# Minibinder variants against an EthD domain-containing protein

Target, an EthD domain-containing protein from Alphaproteobacteria: MYIVSVLYPKGNFDLDYYRQSHLPLVDRLLTPEGMSEMAYWQPTEDAPDAPFQLIAELRFADAETAGKALALHGKTTQDDIPNFTSVTPLILTGTLRAG

Starting binder: QSEEELRREAEEGFRLARAFYEKNGWPLGMLEIFYRIMSPDRFVALASAVREMMEEGSSDPDTLAEKFREAVARLEERKRRQQ

The predicted pose of the binder on its target:
Amino acid sequence: MYIVSVLYPKGNFDLDYYRQSHLPLVDRLLTPEGMSEMAYWQPTEDAPDAPFQLIAELRFADAETAGKALALHGKTTQDDIPNFTSVTPLILTGTLRAG
Amino acid sequence: QSEEELRREAEEGFRLARAFYEKNGWPLGMLEIFYRIMSPDRFVALASAVREMMEEGSSDPDTLAEKFREAVARLEERKRRQQ
Repeated sequence: MYIVSVLYPKGNFDLDYYRQSHLPLVDRLLTPEGMSEMAYWQPTEDAPDAPFQLIAELRFADAETAGKALALHGKTTQDDIPNFTSVTPLILTGTLRAG
Repeated sequence: QSEEELRREAEEGFRLARAFYEKNGWPLGMLEIFYRIMSPDRFVALASAVREMMEEGSSDPDTLAEKFREAVARLEERKRRQQ
């Protein structure tokens, strides 16, 4: 299982648009290309030095599937980001291990 | 020999694609991810799609997706015929 994590630093964030427009866009574009699961979570800590406010987790069978899906549709999904936030997310990828 | 040549071709493709992404304001961080996680032959397919975009003067993401999908299909057909 391969995971792509999208980490949003603190800043303005329109959660309603994200949930109602952005996530459906991502699902519509990436699920046909092999995204098997999509979820997000928000850290419950409100410490002033917490680095991220929202983290999305996209799962694929392997790195090749993830790379292809993002190469096909990553530009379009990233173009939507200014519609819900002014922050630039950090993107991390890796193999999901059980543990 | 063939793997080393493919790796070199992917490196050249990355330089070409990087120039295209920079010129058009596309996200370089994502291109770097593609280069890191895709096999060299699939990344070369992406780079060939970018080259076609540059030759046609297009910066439409949907056009890149179509060209890349076609390039991957050709790559996979060649692999099947080599078995």

All structures and effects on binding were computed by a prediction model, not measured.

## Trial 1: p.Arg42Pro

Binder Arg42, in helix 3, formed a salt bridge with target Glu64. With proline there, predicted affinity decreased. No reliable pose emerged, perhaps because proline lacks the backbone NH that a helix normally uses.

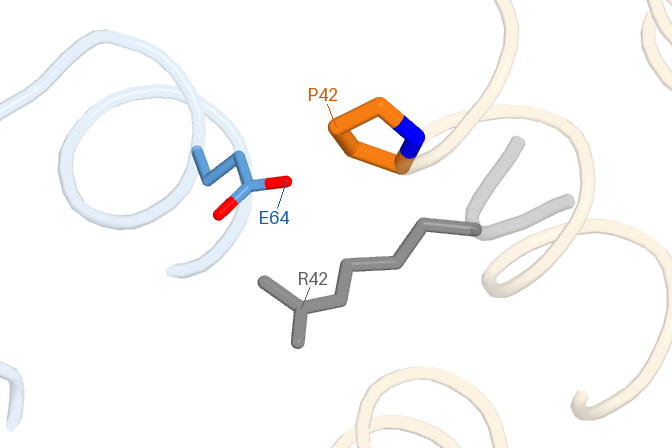
p.Arg42Pro beside target Glu64, with the old side chain gray, the new one orange and the target blue. The close-ups each come from a single predicted structure, whose polar contacts are dashed; only those that persist from model to model count as bonds in the text.

## Trial 2: p.Ile37Tyr/p.Leu46Glu

Binder Ile37, in helix 2, rested on target Tyr2, Ala66 and Gly67, and binder Leu46, in helix 3, on target Ala71. The pair was predicted to diminish binding greatly. The binder could not be placed confidently; crowding at 37 or a charge against nonpolar surface at 46 may have been responsible.

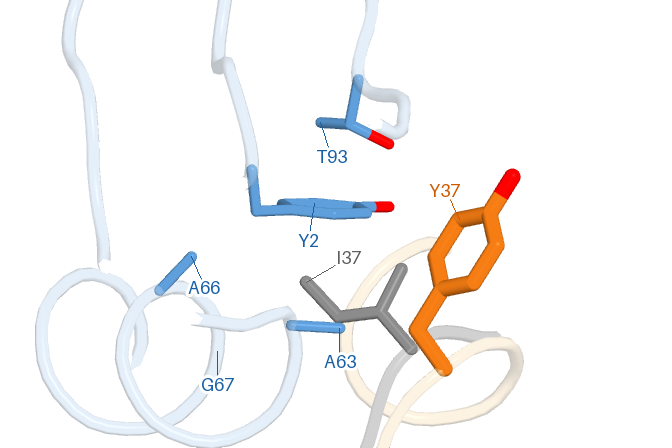
p.Ile37Tyr overlaid on the earlier pose, near target Tyr2, Ala66 and Gly67.

## Trial 3: p.Pro61Asp/p.Ala65Tyr

In binder helix 4, Pro61 touched target Lys75, and Ala65 touched target Leu72. The predicted effect was strongly negative. The pose was uncertain, though tyrosine may have been too large for alanine's space.

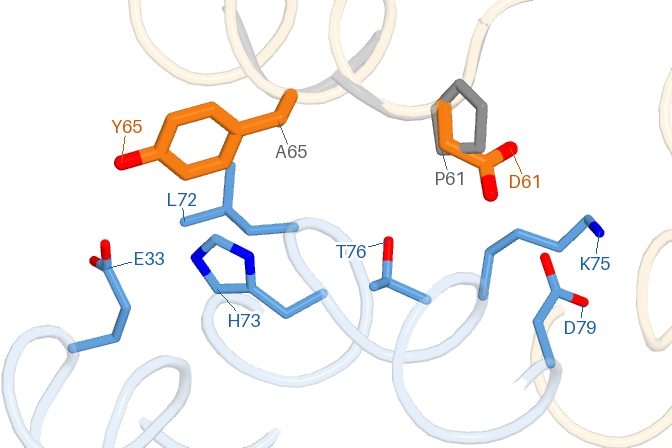
p.Pro61Asp/p.Ala65Tyr overlaid on the earlier pose, near target Leu72 and Lys75.

## Trial 4: p.Leu46Tyr

Binder Leu46 lay against target Ala71. With tyrosine, predicted affinity increased greatly, and this variant replaced the start as the current lead. Tyr46 still touched Ala71, while binder Phe34 gained target Gly67. The broad ring probably covered the small alanine more fully, although the contacts alone did not explain so large a gain.

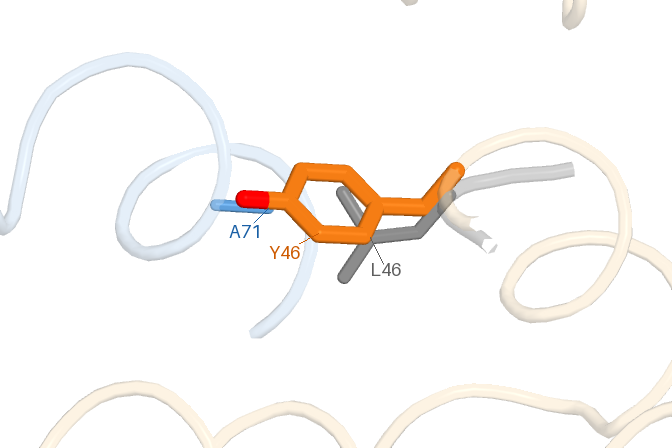
p.Leu46Tyr beside target Ala71.

## Trial 5: p.Ala65Met/p.Phe68Val

Binder Ala65 grazed target Leu72, while binder Phe68, also in helix 4, covered target Lys68, Ala71 and Leu72. Predicted binding was sharply reduced. No dependable pose resulted. Valine may have left a gap, or methionine may have crowded the interface.

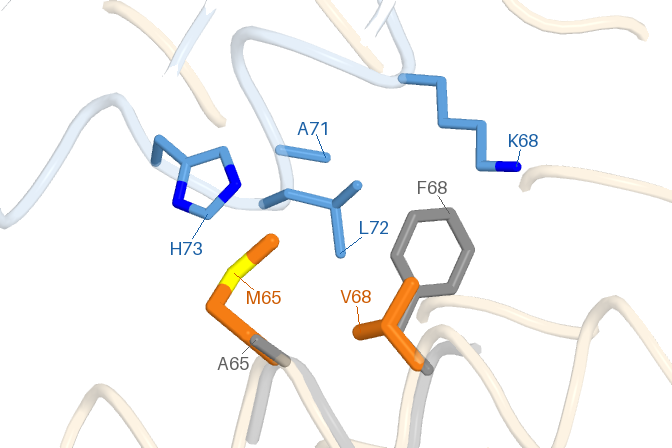
p.Ala65Met/p.Phe68Val overlaid on the earlier pose, near target Lys68, Ala71 and Leu72.

## Trial 6: p.Phe34Leu/p.Arg42Tyr

Binder Phe34, in helix 2, contacted target Gly67, Leu70 and Ala71, and binder Arg42 paired with target Glu64. The swaps were predicted to boost binding, and both joined the current lead. Leu34 kept target Leu70 and Ala71, Tyr42 lay against target Glu64 and Lys68, and binder Glu76 gained a salt bridge to that lysine. These contacts may have outweighed the lost charge pair, but neither swap was tested alone.

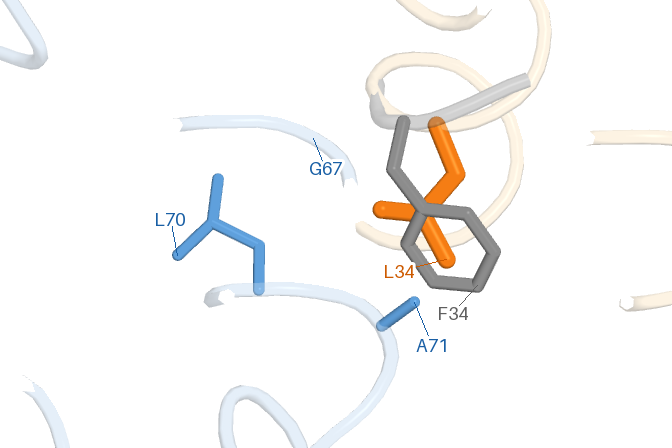
p.Phe34Leu beside target Gly67, Leu70 and Ala71.

## Trial 7: p.Trp26Tyr/p.Pro27Ser/p.Gly29Gln

Binder loop residues Trp26 and Pro27 touched target Lys75, with Pro27 also reaching target Gln78. Binder Gly29, in helix 2, had no lasting partner. Predicted binding improved, and all three swaps were carried forward.

Gln29 hydrogen-bonded to the backbone of target Pro89 and Ile91 and rested on target Leu90 and Ile91. Tyr26 kept Lys75, which gained a hydrogen bond from the backbone of binder Gly25, while Ser27 only brushed Gln78. An amide suits the exposed backbone of a strand, so Gln29 plausibly contributed, though its effect was not isolated.

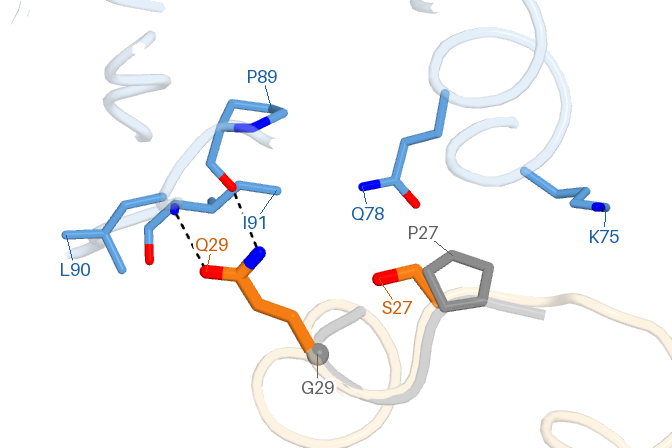
p.Pro27Ser/p.Gly29Gln near target Gln78, Pro89, Leu90 and Ile91.

## Trial 8: p.Tyr26Leu/p.Arg36Asp

Binder Tyr26 leaned on target Lys75, and binder Arg36, in helix 2, hydrogen-bonded to target Thr93. By the model, this variant was much less likely to bind. Leu26 still reached Lys75, but Asp36 had no stable contact and binder Gly25 lost its hydrogen bond. Aspartate was probably too short, and losing the ring may also have mattered.

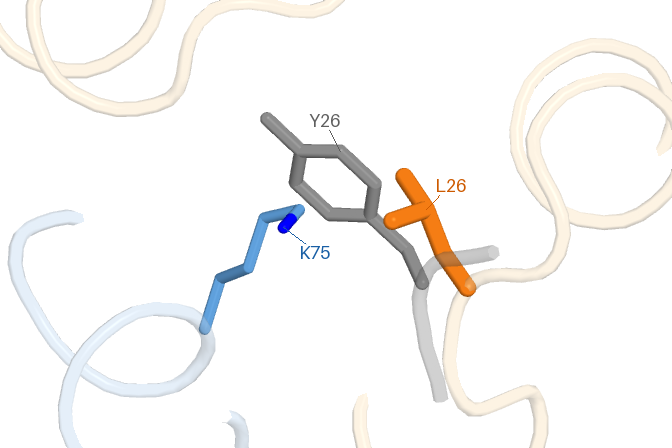
p.Tyr26Leu beside target Lys75.

## Trial 9: p.Tyr26Thr/p.Met30Ile

Binder Tyr26 met target Lys75, and binder Met30, in helix 2, spanned target Leu70 and Gln78. Predicted affinity fell steeply. Thr26 made only glancing contacts, Ile30 traded target Leu70 for Ile91, and binder Gly25 and Pro61 both lost Lys75. The shorter, branched side chains may have lacked the necessary reach.

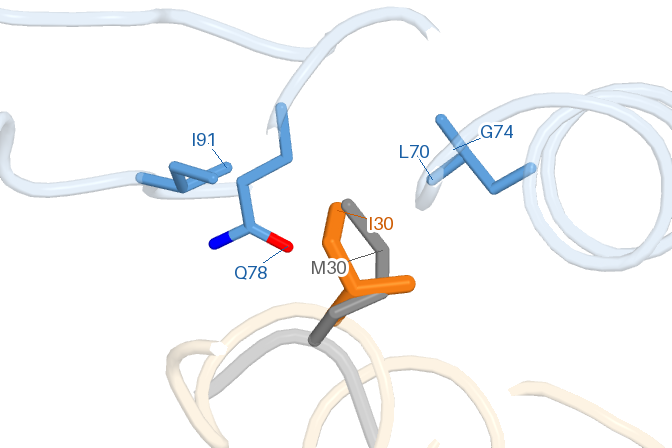
p.Met30Ile near target Leu70, Gln78 and Ile91.

## Trial 10: p.Met30Leu/p.Ile33Tyr

In binder helix 2, Met30 touched target Leu70 and Gln78, and Ile33 touched target Ile91. The predicted effect was large and negative. Tyr33 hydrogen-bonded to the Ile91 backbone, but Leu30 lost Leu70, and binder Ile37 lost target Tyr2 and Ala66. The new bond apparently could not offset the disturbed packing.

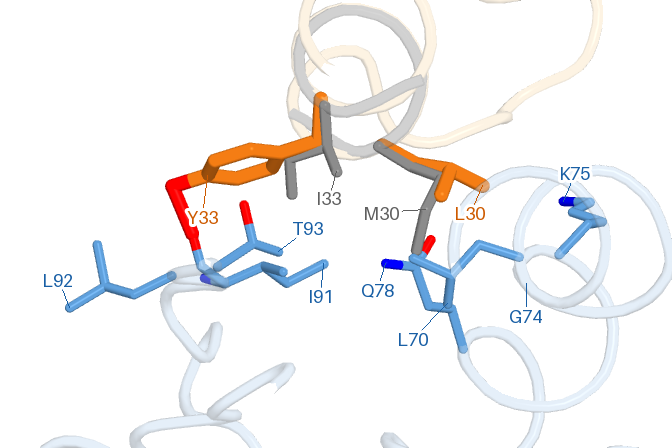
p.Met30Leu/p.Ile33Tyr near target Leu70, Gln78, Ile91 and Leu92.

## Trial 11: p.Met38Phe/p.Arg69Phe

Binder loop residue Met38 sat on target Gly67. Binder Arg69, in helix 4, formed a salt bridge with target Glu33 and touched target Leu72. Predicted binding was reduced. Phe38 added target Lys68 and Ala71, but the salt bridge vanished and binder Glu76 came close to target Glu64. Poorer electrostatics may have outweighed the extra packing.

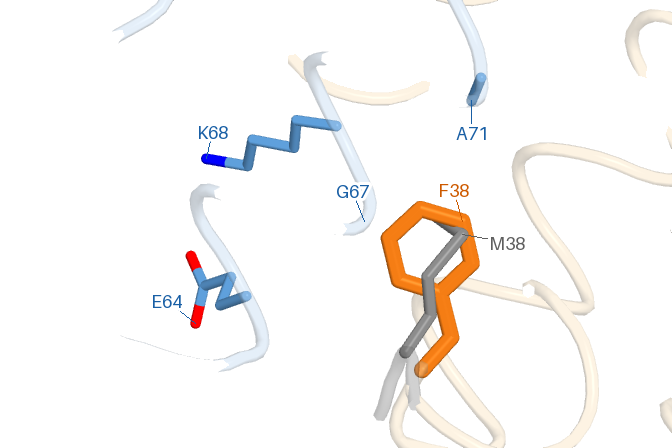
p.Met38Phe near target Gly67, Lys68 and Ala71.

## Trial 12: p.Ala19Glu/p.Leu34Ile

Binder Ala19, in helix 1, had no regular target contact, while binder Leu34 touched target Gly67, Leu70 and Ala71 in the current lead. Predicted binding was essentially unchanged, and neither swap was kept. Glu19 found no partner, and Ile34 retained Leu70 and Ala71, suggesting that either aliphatic shape fitted.

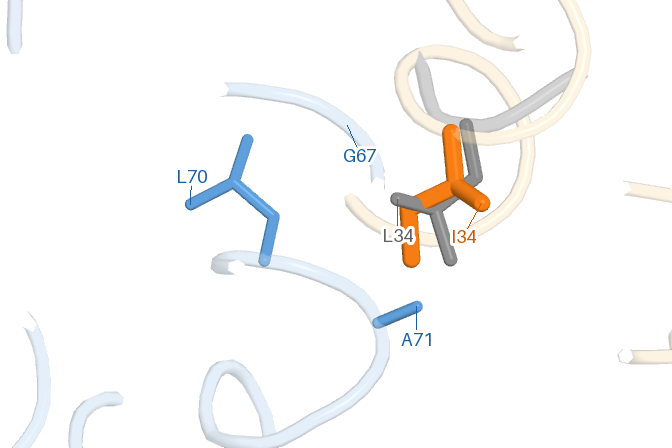
p.Leu34Ile beside target Gly67, Leu70 and Ala71.

## Trial 13: p.Tyr26Trp/p.Leu34Ile

Binder Tyr26 contacted target Lys75, and binder Leu34 contacted target Gly67, Leu70 and Ala71. Predicted affinity stayed about level, so the current lead stood. Ile34 behaved as before, and Trp26 kept Lys75, although binder Gly25 lost its hydrogen bond. A ring against the lysine's carbon chain may have mattered more than that bond.

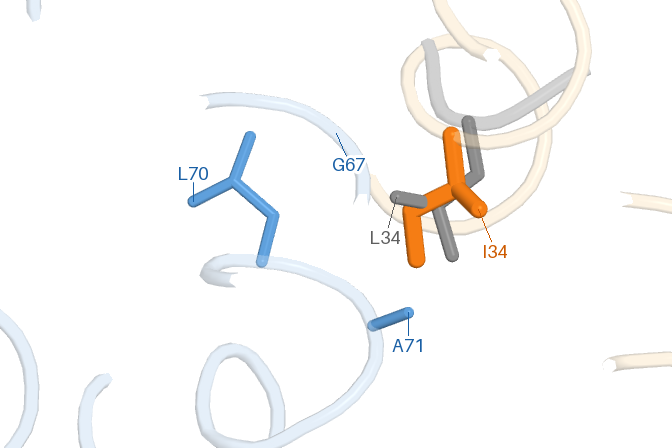
p.Leu34Ile with target Gly67, Leu70 and Ala71.

## Trial 14: p.Met30Tyr

Binder Met30 lay across target Leu70 and Gln78. Tyrosine was predicted to diminish binding. It touched target Gly74 and Ile91 instead, suggesting that a rigid ring could not follow flexible methionine toward Leu70.

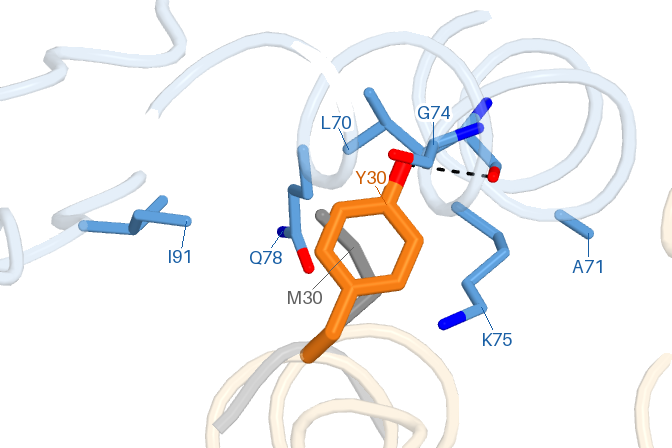
p.Met30Tyr near target Leu70, Gly74, Gln78 and Ile91.

## Trial 15: p.Arg69Ser

Binder Arg69 paired with target Glu33 and rested on target Leu72. The predicted effect was roughly neutral, and the swap was not adopted. Ser69 merely skimmed Leu72. The salt bridge therefore seemed dispensable, making its loss an unlikely explanation for trial 11.

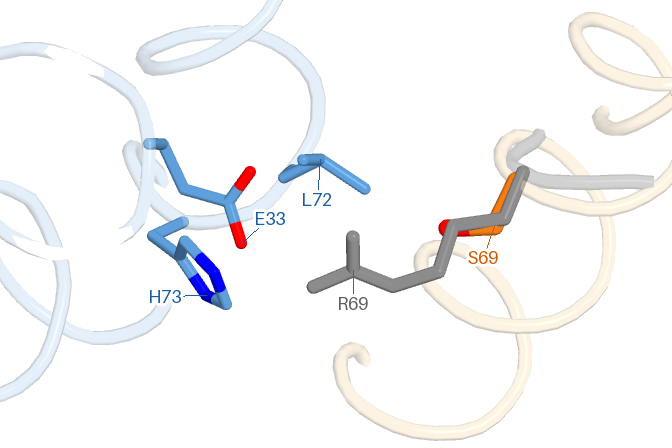
p.Arg69Ser near target Glu33, Leu72 and His73.

## Trial 16: p.Tyr26Ala/p.Met30Leu/p.Leu34Ile

On the binder, Tyr26 touched target Lys75, Met30 touched target Leu70 and Gln78, and Leu34 touched target Gly67, Leu70 and Ala71. The model rated this variant less likely to bind. Ala26 still met Lys75, but Leu30 exchanged target Leu70 for Gly74. Since Ile34 had been tolerated, the missing ring or the shift at 30 was the likelier cause.

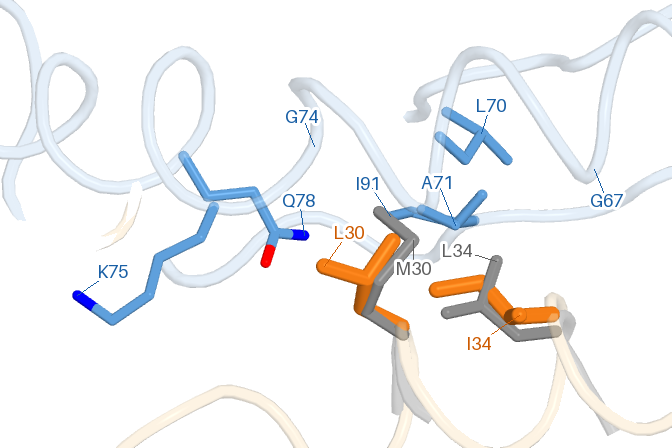
p.Met30Leu/p.Leu34Ile near target Leu70, Ala71, Gly74 and Gln78.

## Trial 17: p.Met38Asn

Binder Met38 covered target Gly67. Predicted affinity hardly moved, and methionine stayed. Asn38 hydrogen-bonded to the Gly67 backbone, while binder Leu34 lost that glycine and binder Tyr42 lost target Glu64. The gain and losses may have cancelled.

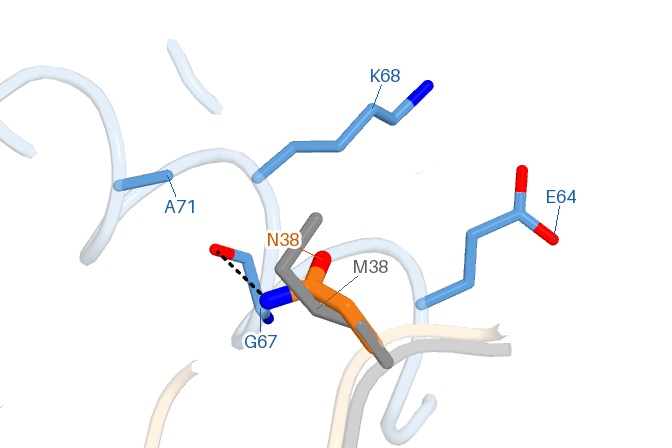
p.Met38Asn near target Glu64 and Gly67.

## Trial 18: p.Leu34Lys/p.Tyr46Val

Binder Leu34 met target Gly67, Leu70 and Ala71, and binder Tyr46 shared that alanine. Predicted binding dropped sharply. Lys34 still reached Leu70 and Ala71, but Val46 scarcely touched the target. A charge on this nonpolar patch, reduced cover over Ala71, or both could explain the loss.

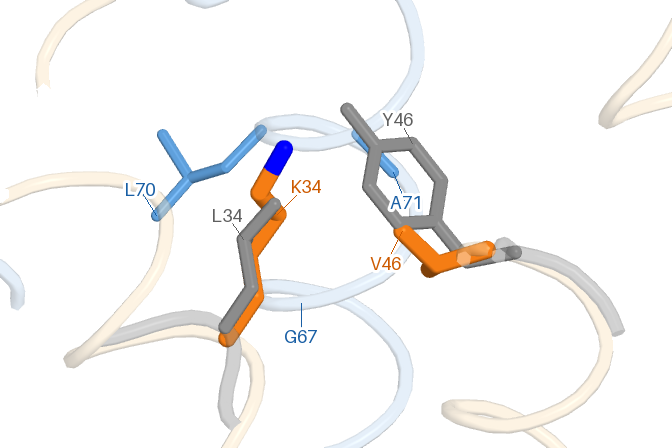
p.Leu34Lys/p.Tyr46Val beside target Gly67, Leu70 and Ala71.

## Final design: p.Trp26Tyr/p.Pro27Ser/p.Gly29Gln/p.Phe34Leu/p.Arg42Tyr/p.Leu46Tyr

The best design combined the swaps of trials 4, 6 and 7. Its interface was modelled confidently, and its predicted binding was far better than that of the start.

Final binder: QSEEELRREAEEGFRLARAFYEKNGYSLQMLEILYRIMSPDYFVAYASAVREMMEEGSSDPDTLAEKFREAVARLEERKRRQQ

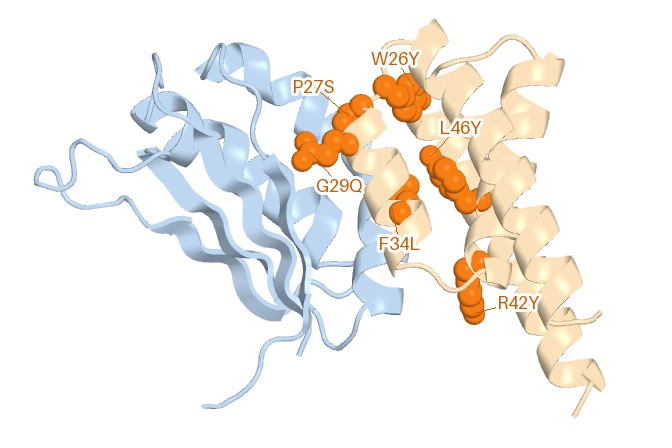
The final complex, with the target pale blue, the binder pale orange and side chains that differ from the start as orange spheres.

## What the predictions favored

The predictions favored nonpolar cover over the target helix from Gly67 to Leu72. On the binder, this meant tyrosine at 46, the only swap that improved predicted binding alone, with leucine or isoleucine at 34, flexible methionine at 30, and Ile37 and Phe68 retained.

Around that core, the favored binders had an aromatic residue at 26 against target Lys75 and Tyr42 against target Glu64 and Lys68. Binder Gln29, Ile33 and Arg36 engaged the target from Pro89 to Thr93. Most of these preferences came from combined swaps and were less certain. Binder positions 38 and 69 tolerated small polar residues.

The predictions argued against proline at binder position 42 and tyrosine at 30. On the evidence of combined swaps, they also discouraged charges at 34 or 46, aspartate at 36, extra bulk at 33, 37 or 65, and smaller, nonaromatic side chains at 26, 46 or 68.